# Reading an antibody interface with Cas2

A tryptophan on a helix, with a valine beside it and an arginine one turn along, marks this site on the CRISPR-associated endoribonuclease Cas2 from Chlorobaculum tepidum. The binder is an antibody Fv. All structures and outcomes here are computed, not measured.

Target sequence: MLVLVTYDVNTETPAGRRRLRRIAKTCQNYGQRVQFSVFECNVDPAQWVKLRSKLLNEMDPKLDSLRFYFLGSNWQGRVEHEGAKEPRDLEGTLIL

Starting design: VH: QVQLQQSGPRLVRPSQTLSLTCAISGDSVNSNLIAWSWIRQSPSRGLEWLGRTIYFNEWANDYAVSVKSRITVNPDTSRNQFTLQLNSVTPEDTALYYCARSNIGYGGGEFAYWGQGTLVTVSS VL: QSALTQPASVSGSPGQSITISCTGTSSDVGNYRLLTWYQQHPDKAPKVLLYYVSKRPSGVSSRFSGSKSGNTASLTISGLQAEDQADYHCSSQDDNGKTVFGGGTKLTVL

Folding the sequences together gives this model.
Amino acid sequence: MLVLVTYDVNTETPAGRRRLRRIAKTCQNYGQRVQFSVFECNVDPAQWVKLRSKLLNEMDPKLDSLRFYFLGSNWQGRVEHEGAKEPRDLEGTLIL
Amino acid sequence: QVQLQQSGPRLVRPSQTLSLTCAISGDSVNSNLIAWSWIRQSPSRGLEWLGRTIYFNEWANDYAVSVKSRITVNPDTSRNQFTLQLNSVTPEDTALYYCARSNIGYGGGEFAYWGQGTLVTVSS
Amino acid sequence: QSALTQPASVSGSPGQSITISCTGTSSDVGNYRLLTWYQQHPDKAPKVLLYYVSKRPSGVSSRFSGSKSGNTASLTISGLQAEDQADYHCSSQDDNGKTVFGGGTKLTVL
Repeated sequence: MLVLVTYDVNTETPAGRRRLRRIAKTCQNYGQRVQFSVFECNVDPAQWVKLRSKLLNEMDPKLDSLRFYFLGSNWQGRVEHEGAKEPRDLEGTLIL
Repeated sequence: QVQLQQSGPRLVRPSQTLSLTCAISGDSVNSNLIAWSWIRQSPSRGLEWLGRTIYFNEWANDYAVSVKSRITVNPDTSRNQFTLQLNSVTPEDTALYYCARSNIGYGGGEFAYWGQGTLVTVSS
Repeated sequence: QSALTQPASVSGSPGQSITISCTGTSSDVGNYRLLTWYQQHPDKAPKVLLYYVSKRPSGVSSRFSGSKSGNTASLTISGLQAEDQADYHCSSQDDNGKTVFGGGTKLTVL
């Protein structure tokens, strides 16, 4: 099951910058970064429950947003990448 | 409107298997991003989540560590229900047993729908 | 396993405000963002009062509010009424997404 995880974290404070790092780190354990704040996570039901719980526990719902897009199991034909910054190119990028 | 109807025996002998059924109406047991749980309640331990079966394009199970070696939760799509099997019961398994539904795609993991409860006594 | 600690009992008089605490162990503060409060009357299943610490489902009175400070979440009931006499449970999810419950609090309305 592919889940697209997108986030917008308020980084005006050190606490916000810390949340951003932890959210990105959690996503990296379950998927690949495809844009700066966008991960493609290929997960089974048990992994999804863990991933979701970790992300929702880390975010601040007054300051941050998370969006989950459930793309299903036959997702490769529904995803198109154009231009620079292939997912492999984004590996190892630090998140502020 | 989602409703959960429980059935099963109220008395089970020690060392036997406790088996309970939760029939679902107003939803499907294989609804995507839904978890179907068993929860029990006793005076000494309060509410205790036992485990769940989860459908998210495929089935997975997730169990509390305290019962993991003895528990099975099974979906049954043909009867639109799910079951609890708890093996090798002792008097400490005496409790009021509930089935419950939660959404794993949104919300806080809360159990918004519960069965009516089944008081199970484990005794000789 | 994360334990959630609640007082065994609290009491208040009609019209007062009361607060029920739910405290997790140590540095697992993140687990409190998925915190749910349930009300349970005798012989009935628990009913959701609040989720995500402070969000009310449709049909739940605005007299029920929630907050969080450090590793302690609080349920506040304002304008206490006789029908508020019930058991109250907090619940969260651990790092593996498993559900944990507090020990429960019996509220007596005097």

That tryptophan is target W48. Numbering runs sequentially along each chain and follows no antibody scheme.

## 1. Light-chain Q93L

The Q93L mutant is built from the starting design and is predicted to bind neither more nor less strongly. In CDR-L3, glutamine hydrogen-bonds to target S53, whereas leucine can only rest against it. Heavy-chain E58 also gains contact with target D44. The hydrogen bond appears dispensable, and the starting design stays.

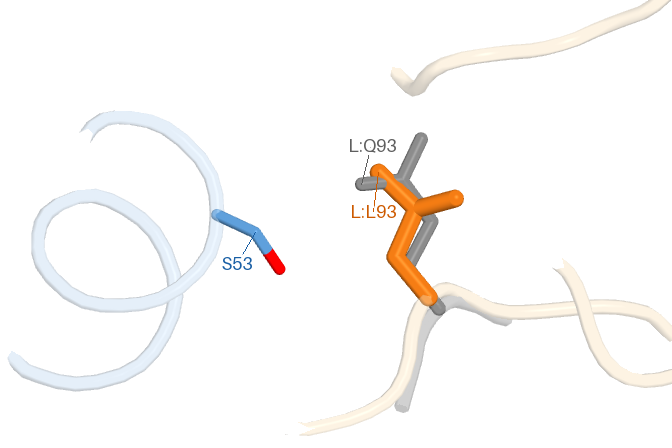
Light-chain Q93L beside target S53, with the old side chain gray, the new one orange and the target blue. Throughout, dashed lines are the polar contacts of just the one model drawn; the description keeps to bonds found in a majority of the models.

## 2. Heavy-chain N57D

The N57D mutant is predicted to bind more tightly than the starting design. The CDR-H2 asparagine only grazes target M1, G72 and S73. Aspartate settles against S73 and hydrogen-bonds to its backbone and side chain, while heavy-chain I54 and E58 gain contact with target A46 and D44, respectively.

A carboxylate is about the size of an amide but a stronger acceptor, which probably suits the serine's hydroxyl and backbone NH. N57D is carried forward.

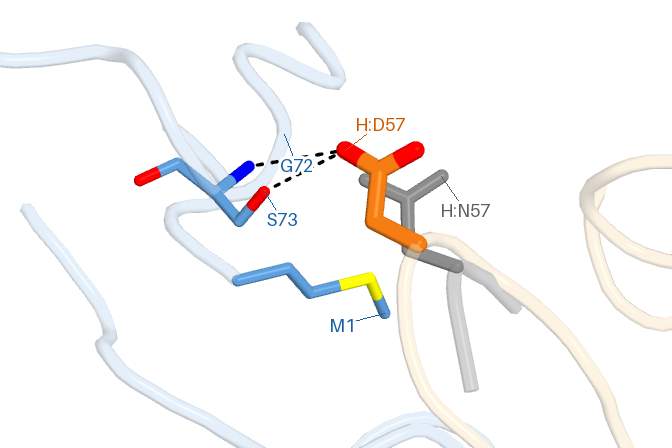
Heavy-chain N57D with target M1, G72 and S73.

## 3. Light-chain D95S

The next mutation is D95S, and predicted binding is essentially unchanged. Both residues at this CDR-L3 position merely brush target K50 and K54, so the aspartate's charge probably gains little from those lysines. Light-chain N31 acquires hydrogen bonds to target S53, but heavy-chain I54 and A60 leave target A46. D95S is not kept.

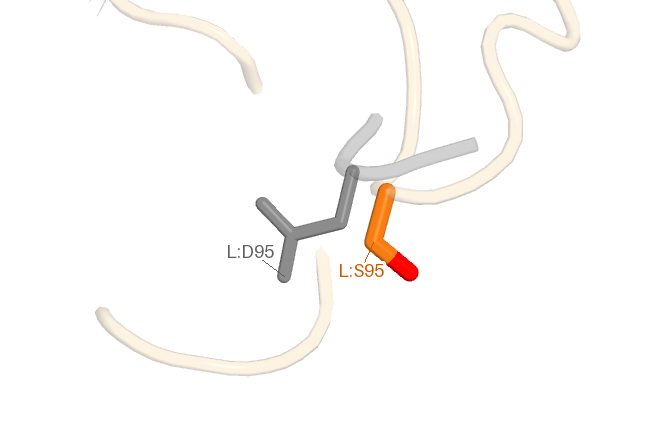
Light-chain D95S, with no target residue near enough to draw.

## 4. Light-chain Y32N

Y32N seems to enhance predicted affinity slightly. The CDR-L1 tyrosine lies against target N57 and bonds to it through its own backbone, while asparagine hardly reaches it. Neighbouring light-chain R33 now hydrogen-bonds to the backbone of target L56 and uses its own backbone to bond to target N57.

Removing the ring may let the loop settle better, although light-chain N96 loses a hydrogen bond to target K50. Y32N joins the best design so far.

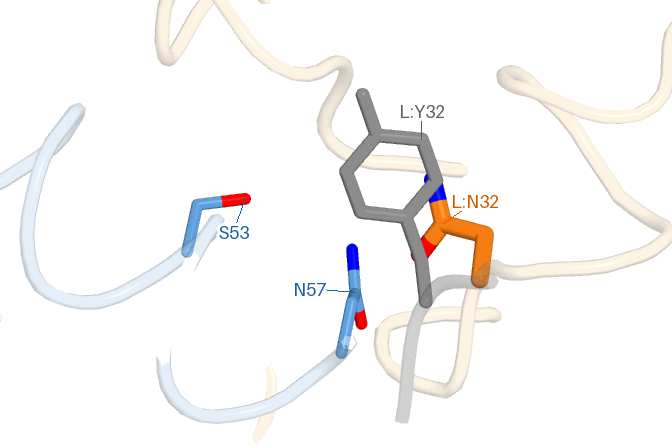
Light-chain Y32N with target S53 and N57.

## 5. Light-chain N32Q

Built from the best design so far, the N32Q mutant is a comparable binder in the prediction. Glutamine's extra methylene lets it hydrogen-bond to target N57. Among other shifts, the backbone of light-chain D94 loses its bond to target S53, so gains and losses may cancel. Asparagine stays.

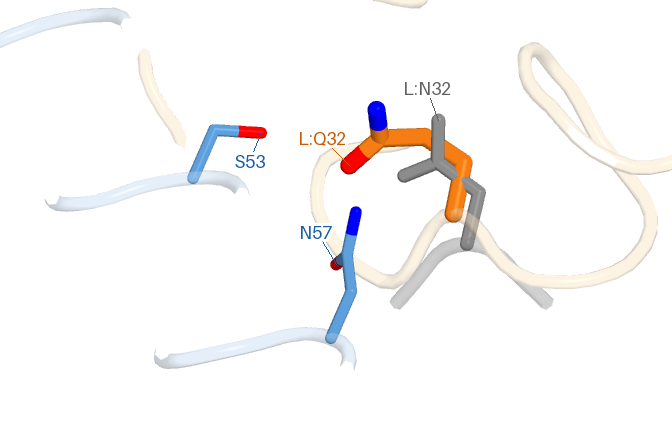
Light-chain N32Q with target S53 and N57.

## 6. Light-chain R33I

The modelled R33I complex holds about as tightly as the best design so far. Isoleucine gives up arginine's hydrogen bond to the backbone of target L56 and its contact with target P61, and instead rests on L56. The bond to target N57 survives, since it comes from the binder's backbone. Nonpolar contact may compensate here, including a new one between heavy-chain F56 and target V3. Arginine is retained.

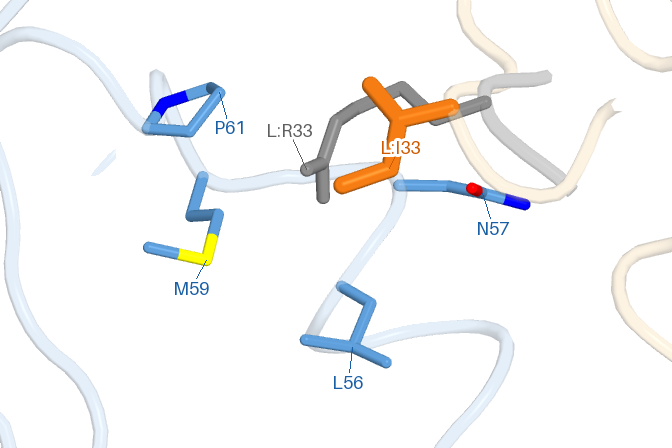
Light-chain R33I with target L56, N57, M59 and P61.

## 7. Heavy-chain D57Y

With D57Y, predicted binding declines. Tyrosine lies against target M1 and G72 but forfeits aspartate's hydrogen bond to the backbone of target S73. Light-chain R33 also loses its bonds to target L56 and N57. Taken with the original asparagine, this suggests that a compact, strong acceptor serves this spot better than added surface. Aspartate stays.

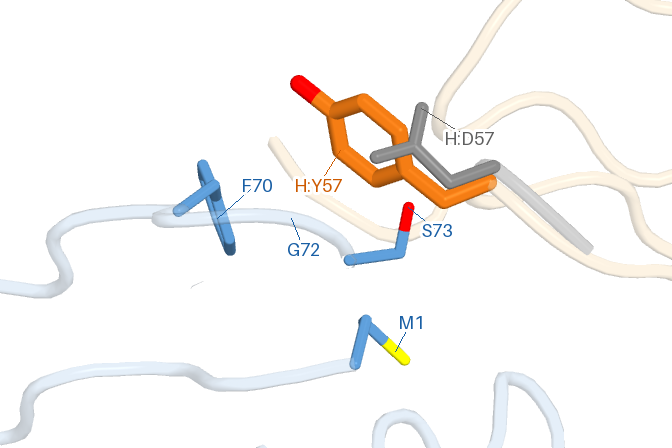
Heavy-chain D57Y with target M1, F70, G72 and S73.

## 8. Heavy-chain I104R

I104R appears to diminish modelled affinity. The CDR-H3 isoleucine sits against target W48 and V49, with its backbone hydrogen-bonded to W48. Arginine makes no lasting contact with the target. A positive charge is plausibly unwelcome on this nonpolar patch, particularly with target R52 nearby. The mutation is dropped.

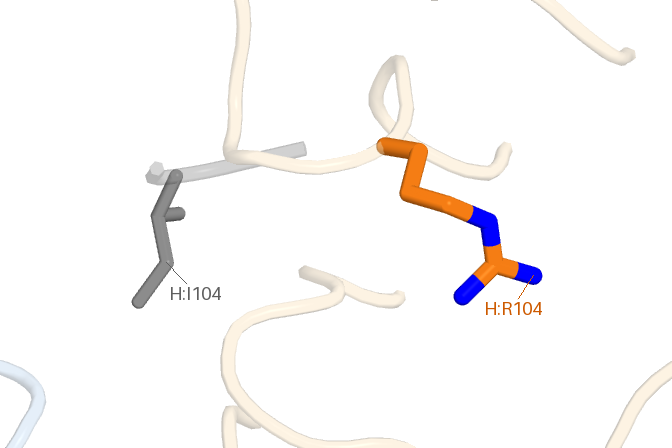
Heavy-chain I104R, with the old binder overlaid on the new pose and no target residue near enough to draw.

## 9. Heavy-chain I104Y

The I104Y mutant, made from the best design so far, is the stronger predicted binder. Tyrosine keeps the contact with target V49, and its backbone now hydrogen-bonds to target R52 as well as W48, although the close packing against W48 is lost. Light-chain L34 also gains contact with target L56.

The new bond comes from the main chain, so the uncharged ring may help by covering the valine while positioning the loop. I104Y is carried forward.

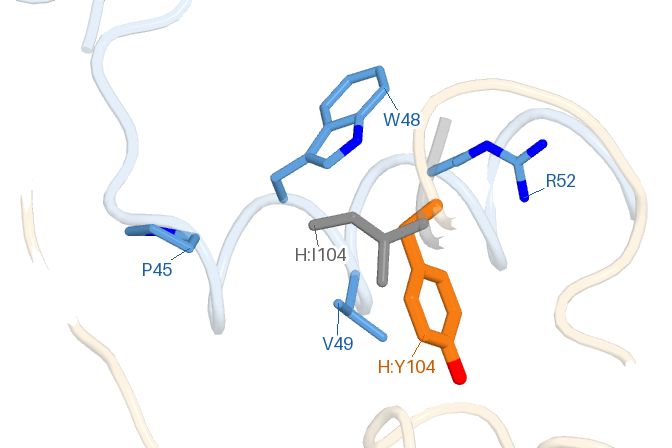
Heavy-chain I104Y with target P45, W48, V49 and R52.

## 10. Light-chain R33K

The R33K complex is computed to be less tightly bound than that of the best design so far. Lysine lies along target L56, M59 and P61 and bonds to the M59 backbone, replacing the hydrogen bonds to target L56 and N57. Heavy-chain Y104 also loses its bond to target R52. Positive charge alone apparently cannot reproduce arginine's fit, and arginine stays.

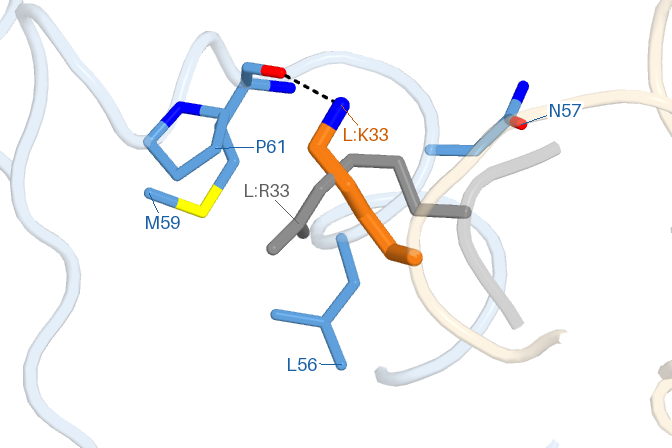
Light-chain R33K with target L56, N57, M59 and P61.

## 11. Light-chain N32Q

N32Q is made again, now alongside heavy-chain Y104, and predicted binding hardly moves. Glutamine once more turns a glancing contact with target N57 into a hydrogen bond, while light-chain L34 slips off target L56. An exposed hydrogen bond may earn little because it replaces bonds to water. The mutation is not kept.

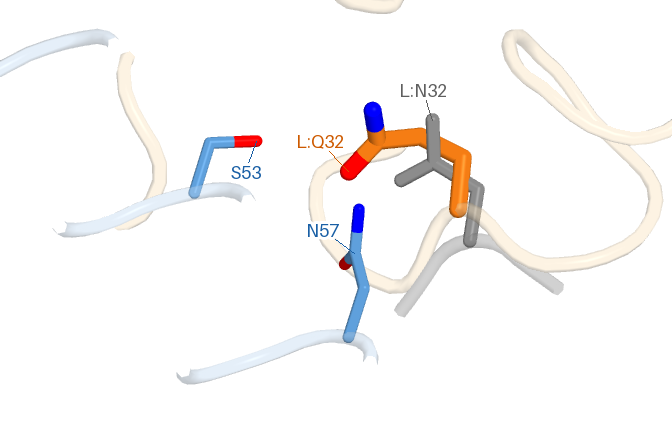
Light-chain N32Q beside target S53 and N57.

## 12. Light-chain R33I

Repeated with heavy-chain Y104 present, R33I seems to lower predicted affinity. Isoleucine touches target L56 and P61 and keeps the backbone bond to target N57, but cannot hydrogen-bond to the L56 backbone. That same loss is tolerated in mutant 6, and the contacts do not explain the difference. A neutral result need not transfer between backgrounds. Arginine remains.

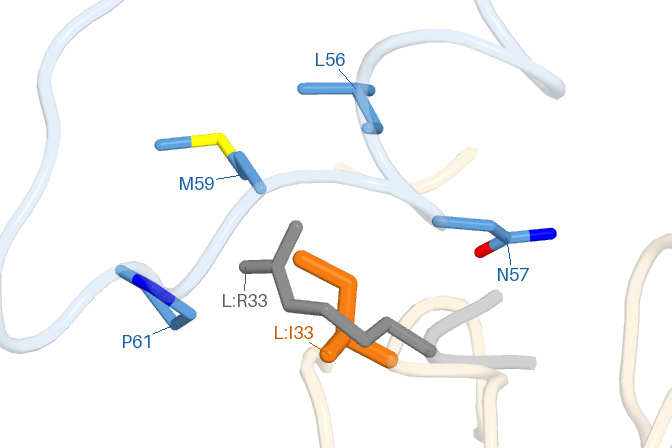
Light-chain R33I beside target L56, N57, M59 and P61.

## 13. Heavy-chain F56I

The F56I mutant is built from the best design so far and is predicted to be a far weaker binder. In CDR-H2, phenylalanine spans target M1, F70 and G72, all strand residues. Isoleucine keeps M1 and F70 but trades G72 for target P45 and W48.

Meanwhile, heavy-chain I54 leaves target P45, heavy-chain D57 no longer rests against target S73, and heavy-chain Y104 loses its bond to target W48. The flat ring probably seats its neighbours in a way a branched side chain cannot. Phenylalanine stays.

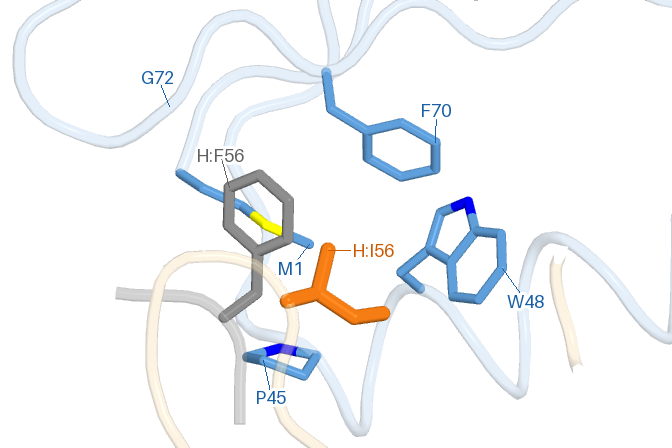
Heavy-chain F56I with target M1, P45, W48, F70 and G72.

## 14. Light-chain N96Y

The N96Y mutant is expected to bind about as tightly as the best design so far. Both side chains only skim target K50, suggesting a peripheral position. Elsewhere, the backbone of heavy-chain Y106 bonds to target R52 and light-chain Y52 meets target L56, without evident benefit. N96Y is set aside.

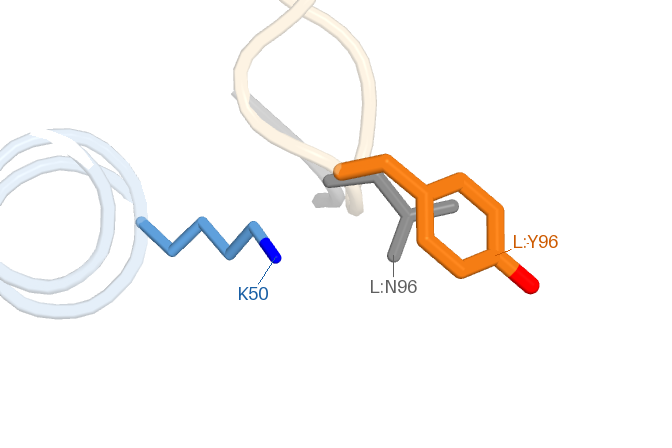
Light-chain N96Y with target K50.

## 15. Light-chain Q93I

The binder receives Q93I, with no real change in computed binding. By now the glutamine only grazes target V49 and S53, and isoleucine is similarly loose against target S53 and N57. Light-chain N32 gains a hydrogen bond to target N57. As with leucine, the amide at light-chain position 93 seems unnecessary, but replacing it offers nothing, so it stays.

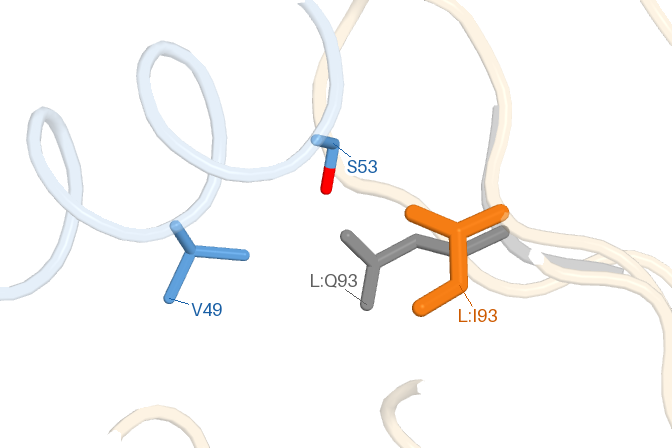
Light-chain Q93I with target V49 and S53.

## 16. Heavy-chain A60N

A60N seems to reduce predicted affinity. The CDR-H2 alanine fits against target P45 and A46, and asparagine keeps those contacts while adding target D44. The contacts alone do not explain the decline, though burying an amide without a hydrogen-bond partner could be costly. Alanine is retained.

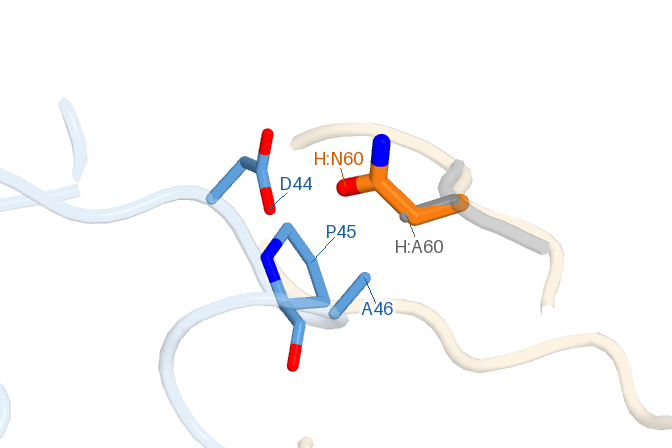
Heavy-chain A60N with target D44, P45 and A46.

## The resulting design

The best design overall combines heavy-chain N57D+I104Y with light-chain Y32N. It is predicted to bind far better than the starting design, with moderate confidence in the modelled interface.

Final design: VH: QVQLQQSGPRLVRPSQTLSLTCAISGDSVNSNLIAWSWIRQSPSRGLEWLGRTIYFDEWANDYAVSVKSRITVNPDTSRNQFTLQLNSVTPEDTALYYCARSNYGYGGGEFAYWGQGTLVTVSS VL: QSALTQPASVSGSPGQSITISCTGTSSDVGNNRLLTWYQQHPDKAPKVLLYYVSKRPSGVSSRFSGSKSGNTASLTISGLQAEDQADYHCSSQDDNGKTVFGGGTKLTVL

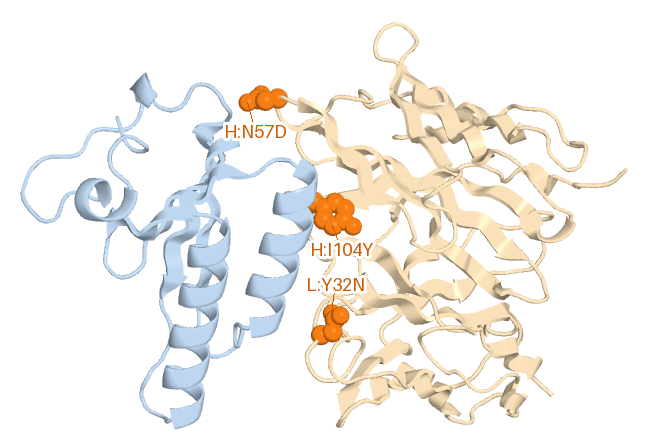
The whole final complex, with the target pale blue, the binder pale orange and side chains that differ from the start as orange spheres.

## What this target wants

On the heavy chain, the predictions favor phenylalanine at 56 against target M1, F70 and G72, and aspartate at 57 to accept hydrogen bonds from target S73. They also favor a small alanine at 60 beside target P45 and A46, and tyrosine at 104, covering target V49 while its backbone bonds to target W48 and R52.

On the light chain, they favor arginine at 33, engaging target L56, N57 and P61, and slightly prefer an amide side chain to tyrosine at 32. The mutations tried at light-chain 93, 95 and 96 make little difference.

Above all, the predictions argue against replacing the ring at heavy-chain 56 with isoleucine. They also disfavor tyrosine at heavy-chain 57, asparagine at heavy-chain 60, arginine at heavy-chain 104 and, once heavy-chain Y104 is present, lysine or isoleucine at light-chain 33.